Review of an antibody Fv designed against ribosomal protein bS6

The Fv covers a stretch of β-sheet on small ribosomal subunit protein bS6 from Legionella pneumophila, along with a neighboring loop and a helix near the C-terminus. This surface mixes hydrophobic side chains with basic ones. All structures and outcomes here come from computation, and none is an experimental measurement.

Target sequence: MRHYEIMFLVHPDQSEQVPGMVERYEGIITKHNGKIHRKEDLGRRQLAYSINKVHKAHYILMNVECNLDALNEIKNAFKFNDAILRHLITVQKQAITTESVLMKKEKETKVA

Starting design: VH: QVQLVQSGAEVKKPGASVKVSCKASGYTSSAYADEWVRQAPRQGLEWMGEISTFDEGPRLNQKFKDRVTMTRDTSTSTVYMELSSLRSEDTAVYYCARLIITDGQYYWGQGTLVTVSS VL: DIVMTQTPLSLSVTPGQPASISCRSSQSLVDDDGDSFLYWYLHKPGQPPQLLIYEATNRYSGVPDRFSGSGSGTDFTLKISRVEAEDVGVYYCMQKWEDPHTFGGGTKVEIK

Structure prediction before any mutation:
Amino acid sequence: MRHYEIMFLVHPDQSEQVPGMVERYEGIITKHNGKIHRKEDLGRRQLAYSINKVHKAHYILMNVECNLDALNEIKNAFKFNDAILRHLITVQKQAITTESVLMKKEKETKVA
Amino acid sequence: QVQLVQSGAEVKKPGASVKVSCKASGYTSSAYADEWVRQAPRQGLEWMGEISTFDEGPRLNQKFKDRVTMTRDTSTSTVYMELSSLRSEDTAVYYCARLIITDGQYYWGQGTLVTVSS
Amino acid sequence: DIVMTQTPLSLSVTPGQPASISCRSSQSLVDDDGDSFLYWYLHKPGQPPQLLIYEATNRYSGVPDRFSGSGSGTDFTLKISRVEAEDVGVYYCMQKWEDPHTFGGGTKVEIK
């Protein structure tokens, strides 16, 4: 078991499908006896650059603890999901459970 | 906390190449995108290109054709911009800017003066 | 390439007085959500550029509320309600709608 940070970018036209995608990817982690330490829906955000004339994406951030089998299954799921514009998976030294700076800023700027 | 430190000023002859580095220090994420912008004397800002950890390669301003390349070393959180076949009009201050995607903040390097003279 | 045209080229402002800078793009910068991919920067000599306004109207973190952006599509305005000595520099609009990203020619603001 290793710790990973996964960020994936979903085509904005598929934002309504994101909850189902996240549930499916969580299921892959738990099927392989992994754990999800952080899960953040960062919403639609401007891309740093245009991807095929798409200027925004729906950003999802996950920090997971899983084996290589789970990780490879997730990579394969990304590969065959046309709604995934980009993804990044990086090894982490430890679990990350605290909110990201982006999530904290969204909460601070919203009106109750 | 997060700092971008660029390599030092360089003096080059026409036809040479220059490679400017931009390294992050402090806590950072592996999810980032770097832009390079330059300013020649008495001129405005000019976008040179961008490289993201989400992509295999950079997106480059076609004005520079094949003279500009950008690479990264994720193990050191460093990005490089290389400009070849230097001309006198390439004399400029070169800036890197990093968006750390997980914090939504832009961080700027201090700038690198490149002087091209014979 | 998208051409960004700024007016005026320079402003000489009495401290405490307002300033207004106009930026026009050769193409629309607005997406289906109504967000414009227009950015305002301040560049002071010897310092890197600093972001003031993102997506035409939003103040970046730490930017004083005397700065405001307005406009959509092709016509944009940066306003400084009361110019202070620290506001001296060259102001640039910039588009991130398509590659290459392009800047306006700049507006020099100085205190008289």

Binder residues carry HC or LC for the heavy or light chain, and unprefixed residues belong to the target. Numbering is sequential along each chain. Each mutant is built on the running best and compared with it, beginning with the starting design.

Mutant 1. HC F54→L with HC D103→E is predicted to be neutral, and neither edit is kept. In CDR-H2, the phenylalanine lies against M7, L9, R86, H87 and L88, whereas the smaller leucine reaches only L9 and L88. In CDR-H3, the glutamate stays against V101 and adds a backbone hydrogen bond to K105, which may offset the lost packing.

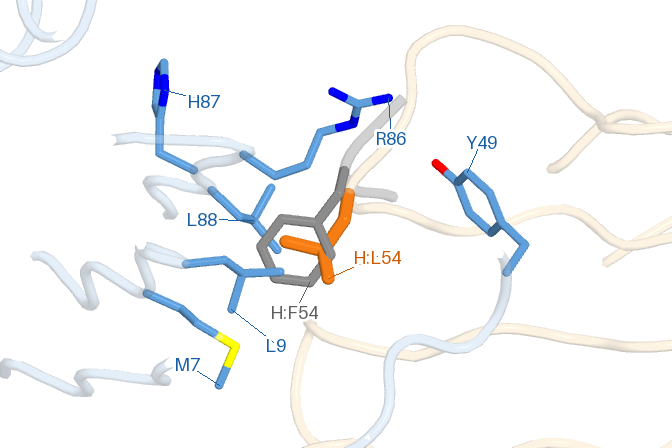
HC F54→L is shown near M7, L9, R86 and L88, with the old side chain gray, the new one orange and target residues blue. Here and below, any dashes link polar atoms that lie close in one sampled model; the discussion ignores those that don't recur across predictions.

Mutant 2. HC F54→Y with HC Q105→N gives a poorer predicted binder. The mutant cannot be placed reliably on the target, so its contacts are unknown. The original CDR-H3 glutamine only grazes K105, so the likelier problem is the tyrosine hydroxyl entering a largely hydrophobic patch.

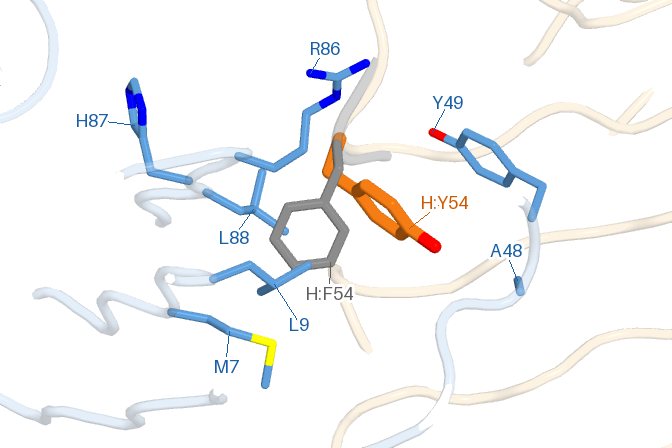
HC F54→Y is shown with M7, L9, R86 and L88.

Mutant 3. HC S30→T, HC D55→E, LC W97→F and LC E98→S are together computed to be unfavorable. The edits touch hydrogen bonds from HC S30 to T90, HC D55 to Y49 and LC W97 to H55, as well as the HC D55 salt bridge with R86. No dependable complex emerges to show which, if any, is lost.

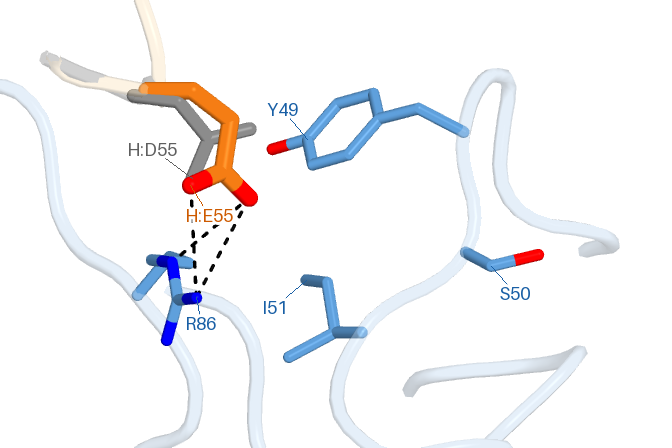
HC D55→E appears beside Y49 and R86.

Mutant 4. HC A33→W with LC K96→R is predicted to be beneficial and becomes the running best. The CDR-H1 alanine hardly reaches A48, but tryptophan rests against both A48 and Y49, and nearby HC A31 now meets M7. In CDR-L3, the lysine skims Q46 and H55, while arginine has no lasting contact. The gain therefore probably comes from the added heavy-chain packing.

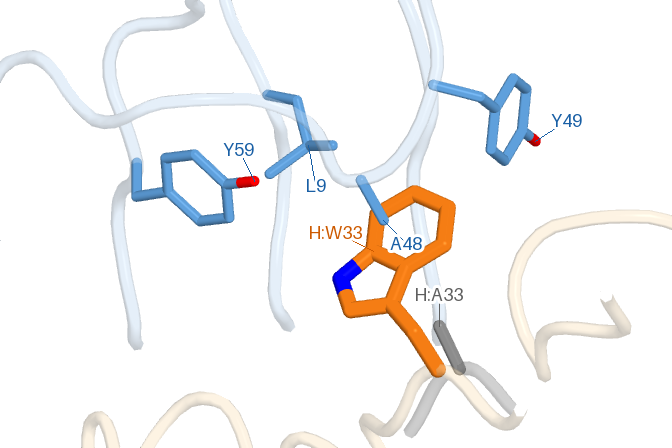
HC A33→W is shown with A48 and Y49.

Mutant 5. HC S30→D, HC F54→H, HC G104→L and LC D35→L make a much poorer predicted binder. Its placement is uncertain, but leucine cannot keep the CDR-L1 salt bridge with K56, and histidine is more polar than the ring it replaces beside M7 and L9. Either could contribute.

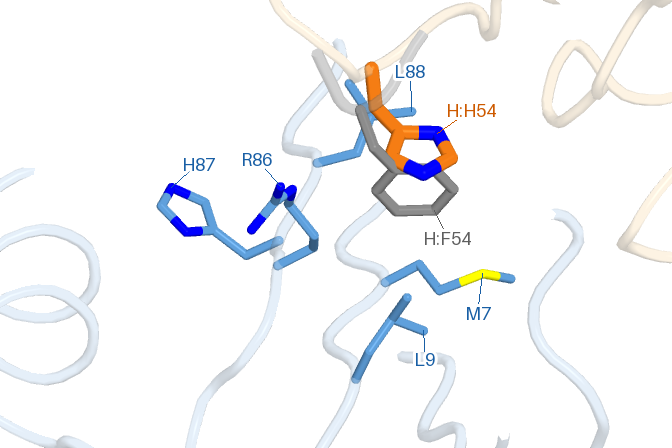
HC F54→H is laid onto the earlier design's pose, near M7, L9 and L88.

Mutant 6. HC R59→K with HC D103→G is computed to be strongly unfavorable. The CDR-H2 lysine retains the arginine's contact with Y49 and adds a hydrogen bond to the S50 backbone. Glycine gives up the packing against V101 and may loosen CDR-H3, making it the more plausible cause.

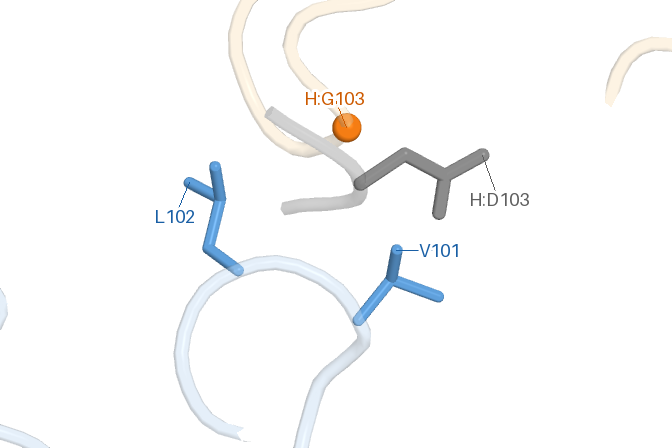
HC D103→G appears with V101 and L102.

Mutant 7. Combining HC F54→L, HC R59→Y, HC T102→H and LC Y39→F is predicted to be highly deleterious. No trustworthy arrangement is found for the complex. Phenylalanine lacks the hydroxyl with which LC Y39 bonds to Q46, and HC L54 covers less of the sheet in mutant 1. Histidine might also disturb the backbone pairing of HC T102 with V101 and L102.

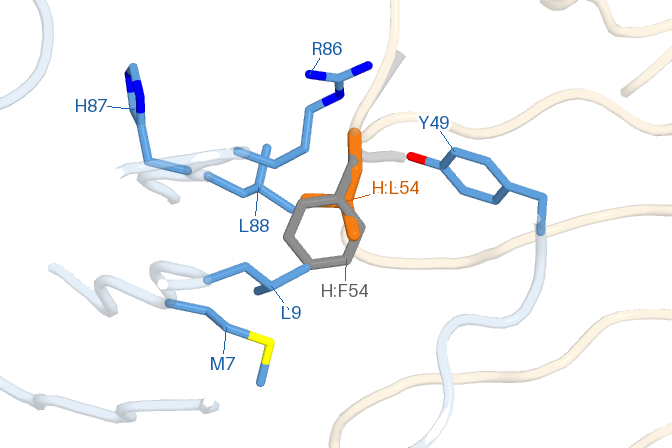
HC F54→L is shown with M7, L9, Y49 and L88.

Mutant 8. HC S29→F with LC D35→K yields a far poorer predicted binder. The CDR-H1 serine only brushes E5, whereas the aspartate forms a salt bridge with K56. Repulsion between the new lysine and K56 is a reasonable inference, although the mutant's geometry is unresolved.

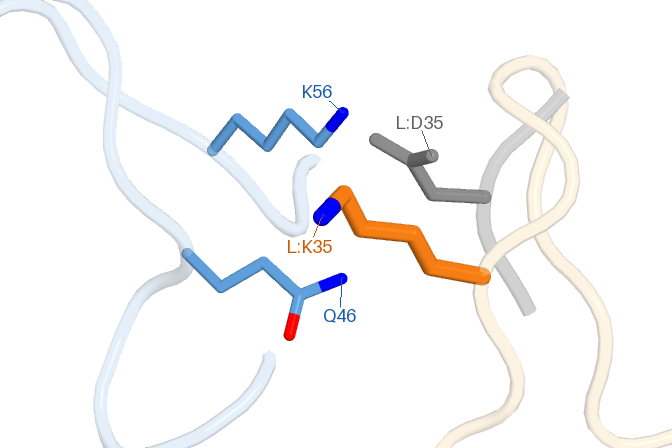
LC D35→K appears beside Q46 and K56.

Mutant 9. HC F54→M, LC D33→E, LC Y39→P and LC W97→P are computed to be very unfavorable. The original residues engage the hydrophobic sheet patch, R44, K56, Q46 and H55, and the new contacts cannot be assigned. The prolines remove aromatic side chains and may also distort the light-chain backbone.

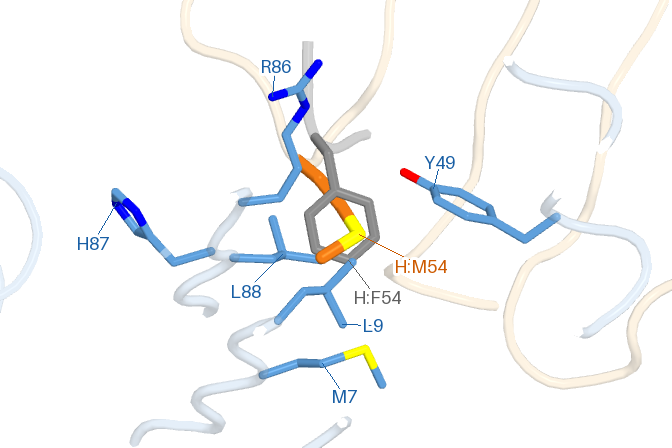
HC F54→M is shown with M7, L9, R86 and L88.

Mutant 10. HC Q105→M with LC E98→S is predicted to be deleterious. Methionine, like glutamine, scarcely meets K105, and neither residue at the CDR-L3 position holds a contact with the target. The contacts do not explain this result.

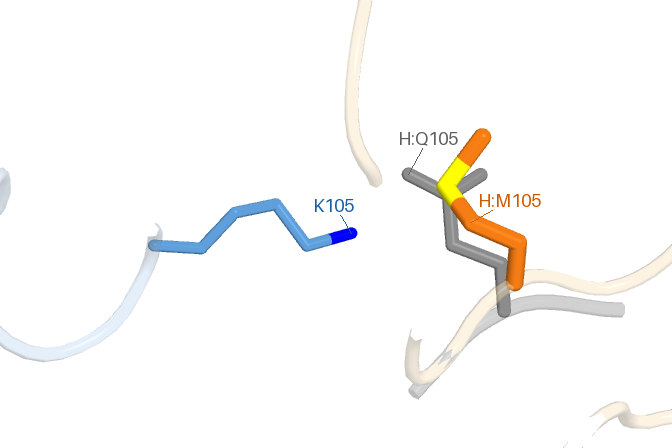
HC Q105→M appears near K105.

Mutant 11. With HC W33→E and HC D103→L, the Fv is a poorer predicted binder. Leucine preserves the contact with V101, but glutamate loses Y49 and nearly loses A48, while HC A31 leaves M7. The cost plausibly lies in giving up this CDR-H1 packing with no new contacts in return.

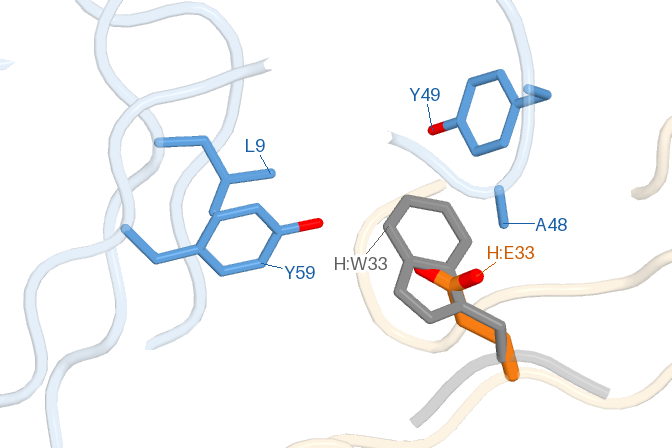
HC W33→E is shown with A48 and Y49.

Mutant 12. HC G104→L with LC H101→L is computed to be markedly unfavorable. The CDR-H3 leucine presses against L102, which glycine only skims, and the CDR-L3 edit removes faint contacts with A48 and Y49. These changes do not account for so large a loss, though CDR-H3 may need glycine's flexibility.

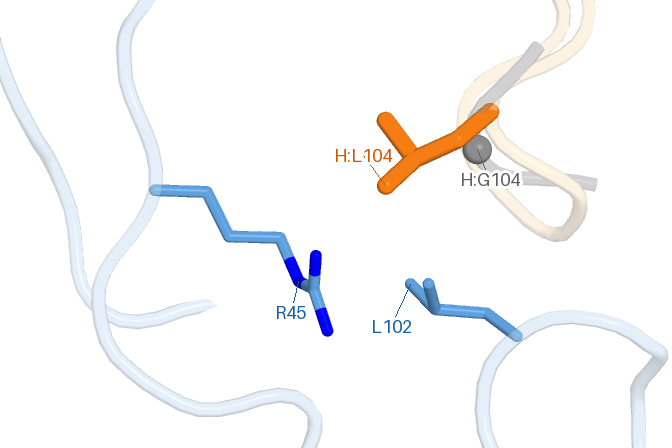
HC G104→L appears with R45 and L102.

Mutant 13. HC D103→Y with LC E55→N gives a better predicted binder, and both edits join the running best. Tyrosine keeps the packing against V101 and gains a backbone hydrogen bond to K105. In CDR-L2, asparagine turns a marginal contact with Q46 into a hydrogen bond, a natural pairing of amides that can each donate and accept. Either edit could supply the gain.

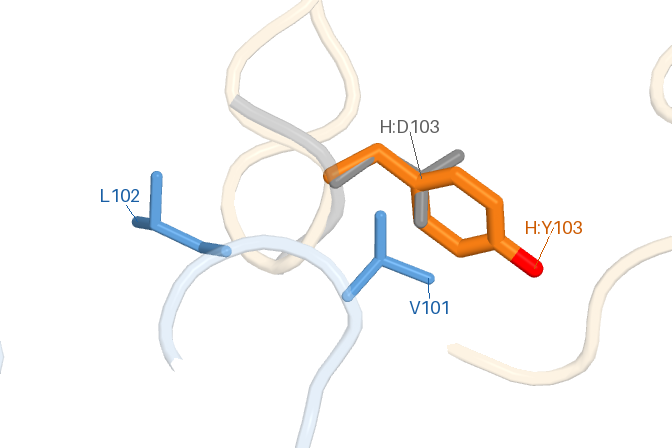
HC D103→Y is shown with V101 and L102.

Mutant 14. HC L99→W, HC Y103→V, LC W97→Q and LC H101→W are predicted to be severely deleterious. Aromatic residues that meet V101 and H55 are removed, and tryptophans enter positions with little or no target contact. Lost packing and crowded loops are both possible, but the modelled complex is too uncertain to tell.

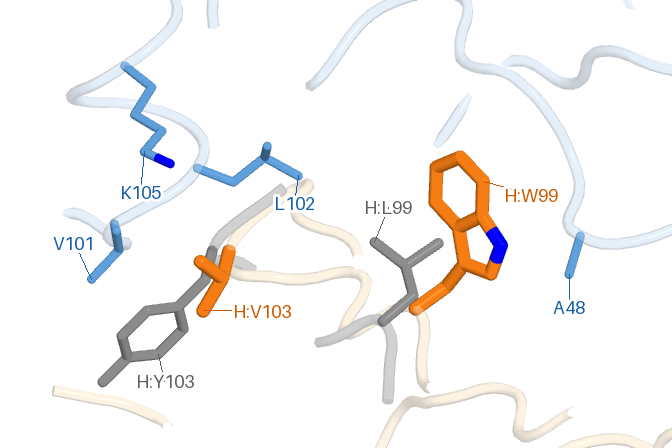
HC Y103→V and HC L99→W appear with A48, V101, L102 and K105.

Mutant 15. HC T28→Y, HC A31→F, HC I101→W and HC G104→V produce a much poorer predicted binder. HC Y28 stays clear of the target, HC F31 extends beyond M7 to E5, L61 and L88, HC W101 trades Y59 for L102, and HC V104 meets K105. However, HC T102 loses its backbone hydrogen bonds with V101 and L102 and lies against Q46 and L47, while HC T53 leaves L88. The added bulk seems to displace CDR-H3, at a cost the new packing cannot repay.

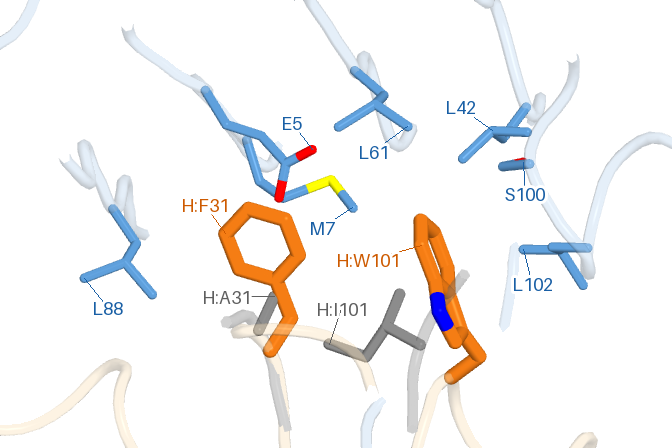
HC I101→W and HC A31→F are shown with E5, M7, L61, L88 and L102.

Mutant 16. HC W33→D, HC D55→E, HC R59→M and LC F37→Q are computed to be favorable, and all enter the running best. HC D33 keeps A48 but releases Y49. The longer HC E55 adds packing against Y49 and R86 while retaining the hydrogen bond and salt bridge, and HC M59 covers Y49 without a positive charge. In CDR-L1, LC Q37 stays against H55 and exchanges packing on Q46 and K56 for a hydrogen bond to Q46. Elsewhere, LC D31 meets H55 and LC R96 bonds to the A48 backbone, while LC Y39 loses Q46 and HC T53 loses L88. An acid at HC 33 and HC D55→E also occur in mutants 11 and 3, respectively, so the benefit may depend on the accompanying edits.

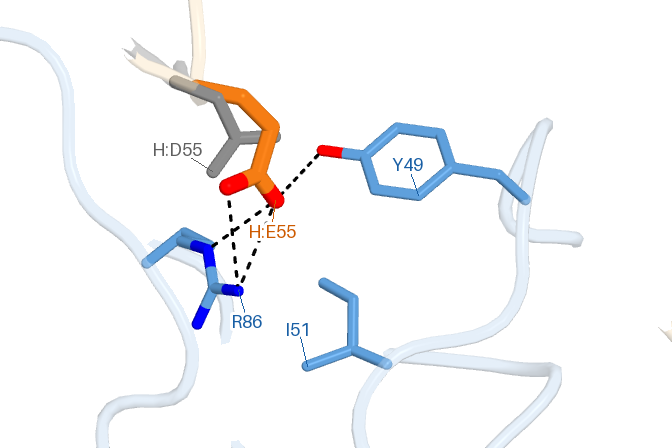
HC D55→E appears with Y49, I51 and R86.

Mutant 16 is the best design overall and a far better predicted binder than the start. It carries HC A33→D, HC D55→E, HC R59→M, HC D103→Y, LC F37→Q, LC E55→N and LC K96→R.

Final design: VH: QVQLVQSGAEVKKPGASVKVSCKASGYTSSAYDDEWVRQAPRQGLEWMGEISTFEEGPMLNQKFKDRVTMTRDTSTSTVYMELSSLRSEDTAVYYCARLIITYGQYYWGQGTLVTVSS VL: DIVMTQTPLSLSVTPGQPASISCRSSQSLVDDDGDSQLYWYLHKPGQPPQLLIYNATNRYSGVPDRFSGSGSGTDFTLKISRVEAEDVGVYYCMQRWEDPHTFGGGTKVEIK

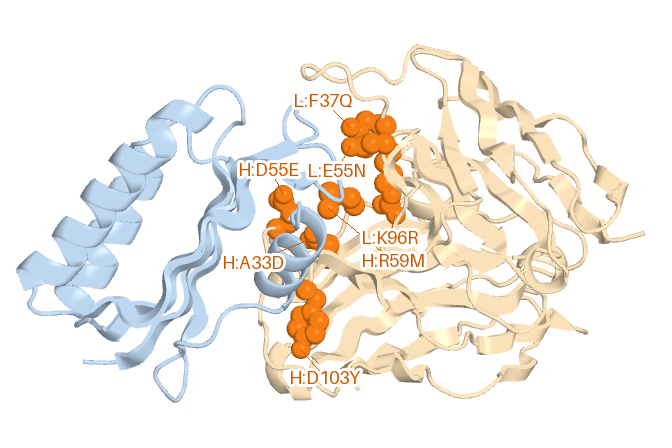
The whole final complex is shown with the target pale blue, the binder pale orange and side chains that differ from the start as orange spheres.

Because every mutant combines edits, preferences at single positions remain inferences. On the sheet, the predictions favor phenylalanine at HC 54 over M7, L9 and L88, supported by a small HC A31, an aliphatic HC I101 and the hydrogen bonds of HC S30. Around Y49 and R86, they favor an acid at HC 55 with uncharged methionine at HC 59, a setting in which HC 33 need not be large. At the helix, they favor tyrosine at HC 103, glycine at HC 104 and intact backbone pairing by HC T102. The light chain fares best with aspartates at LC 31, 33 and 35 around K56, amides at LC 37 and 55 toward Q46, and tryptophan at LC 97 against H55. The predictions argue against more polar rings at HC 54, loss of the acid at LC 35, prolines at light-chain contacts, and bulk that pulls CDR-H3 away from the target's backbone.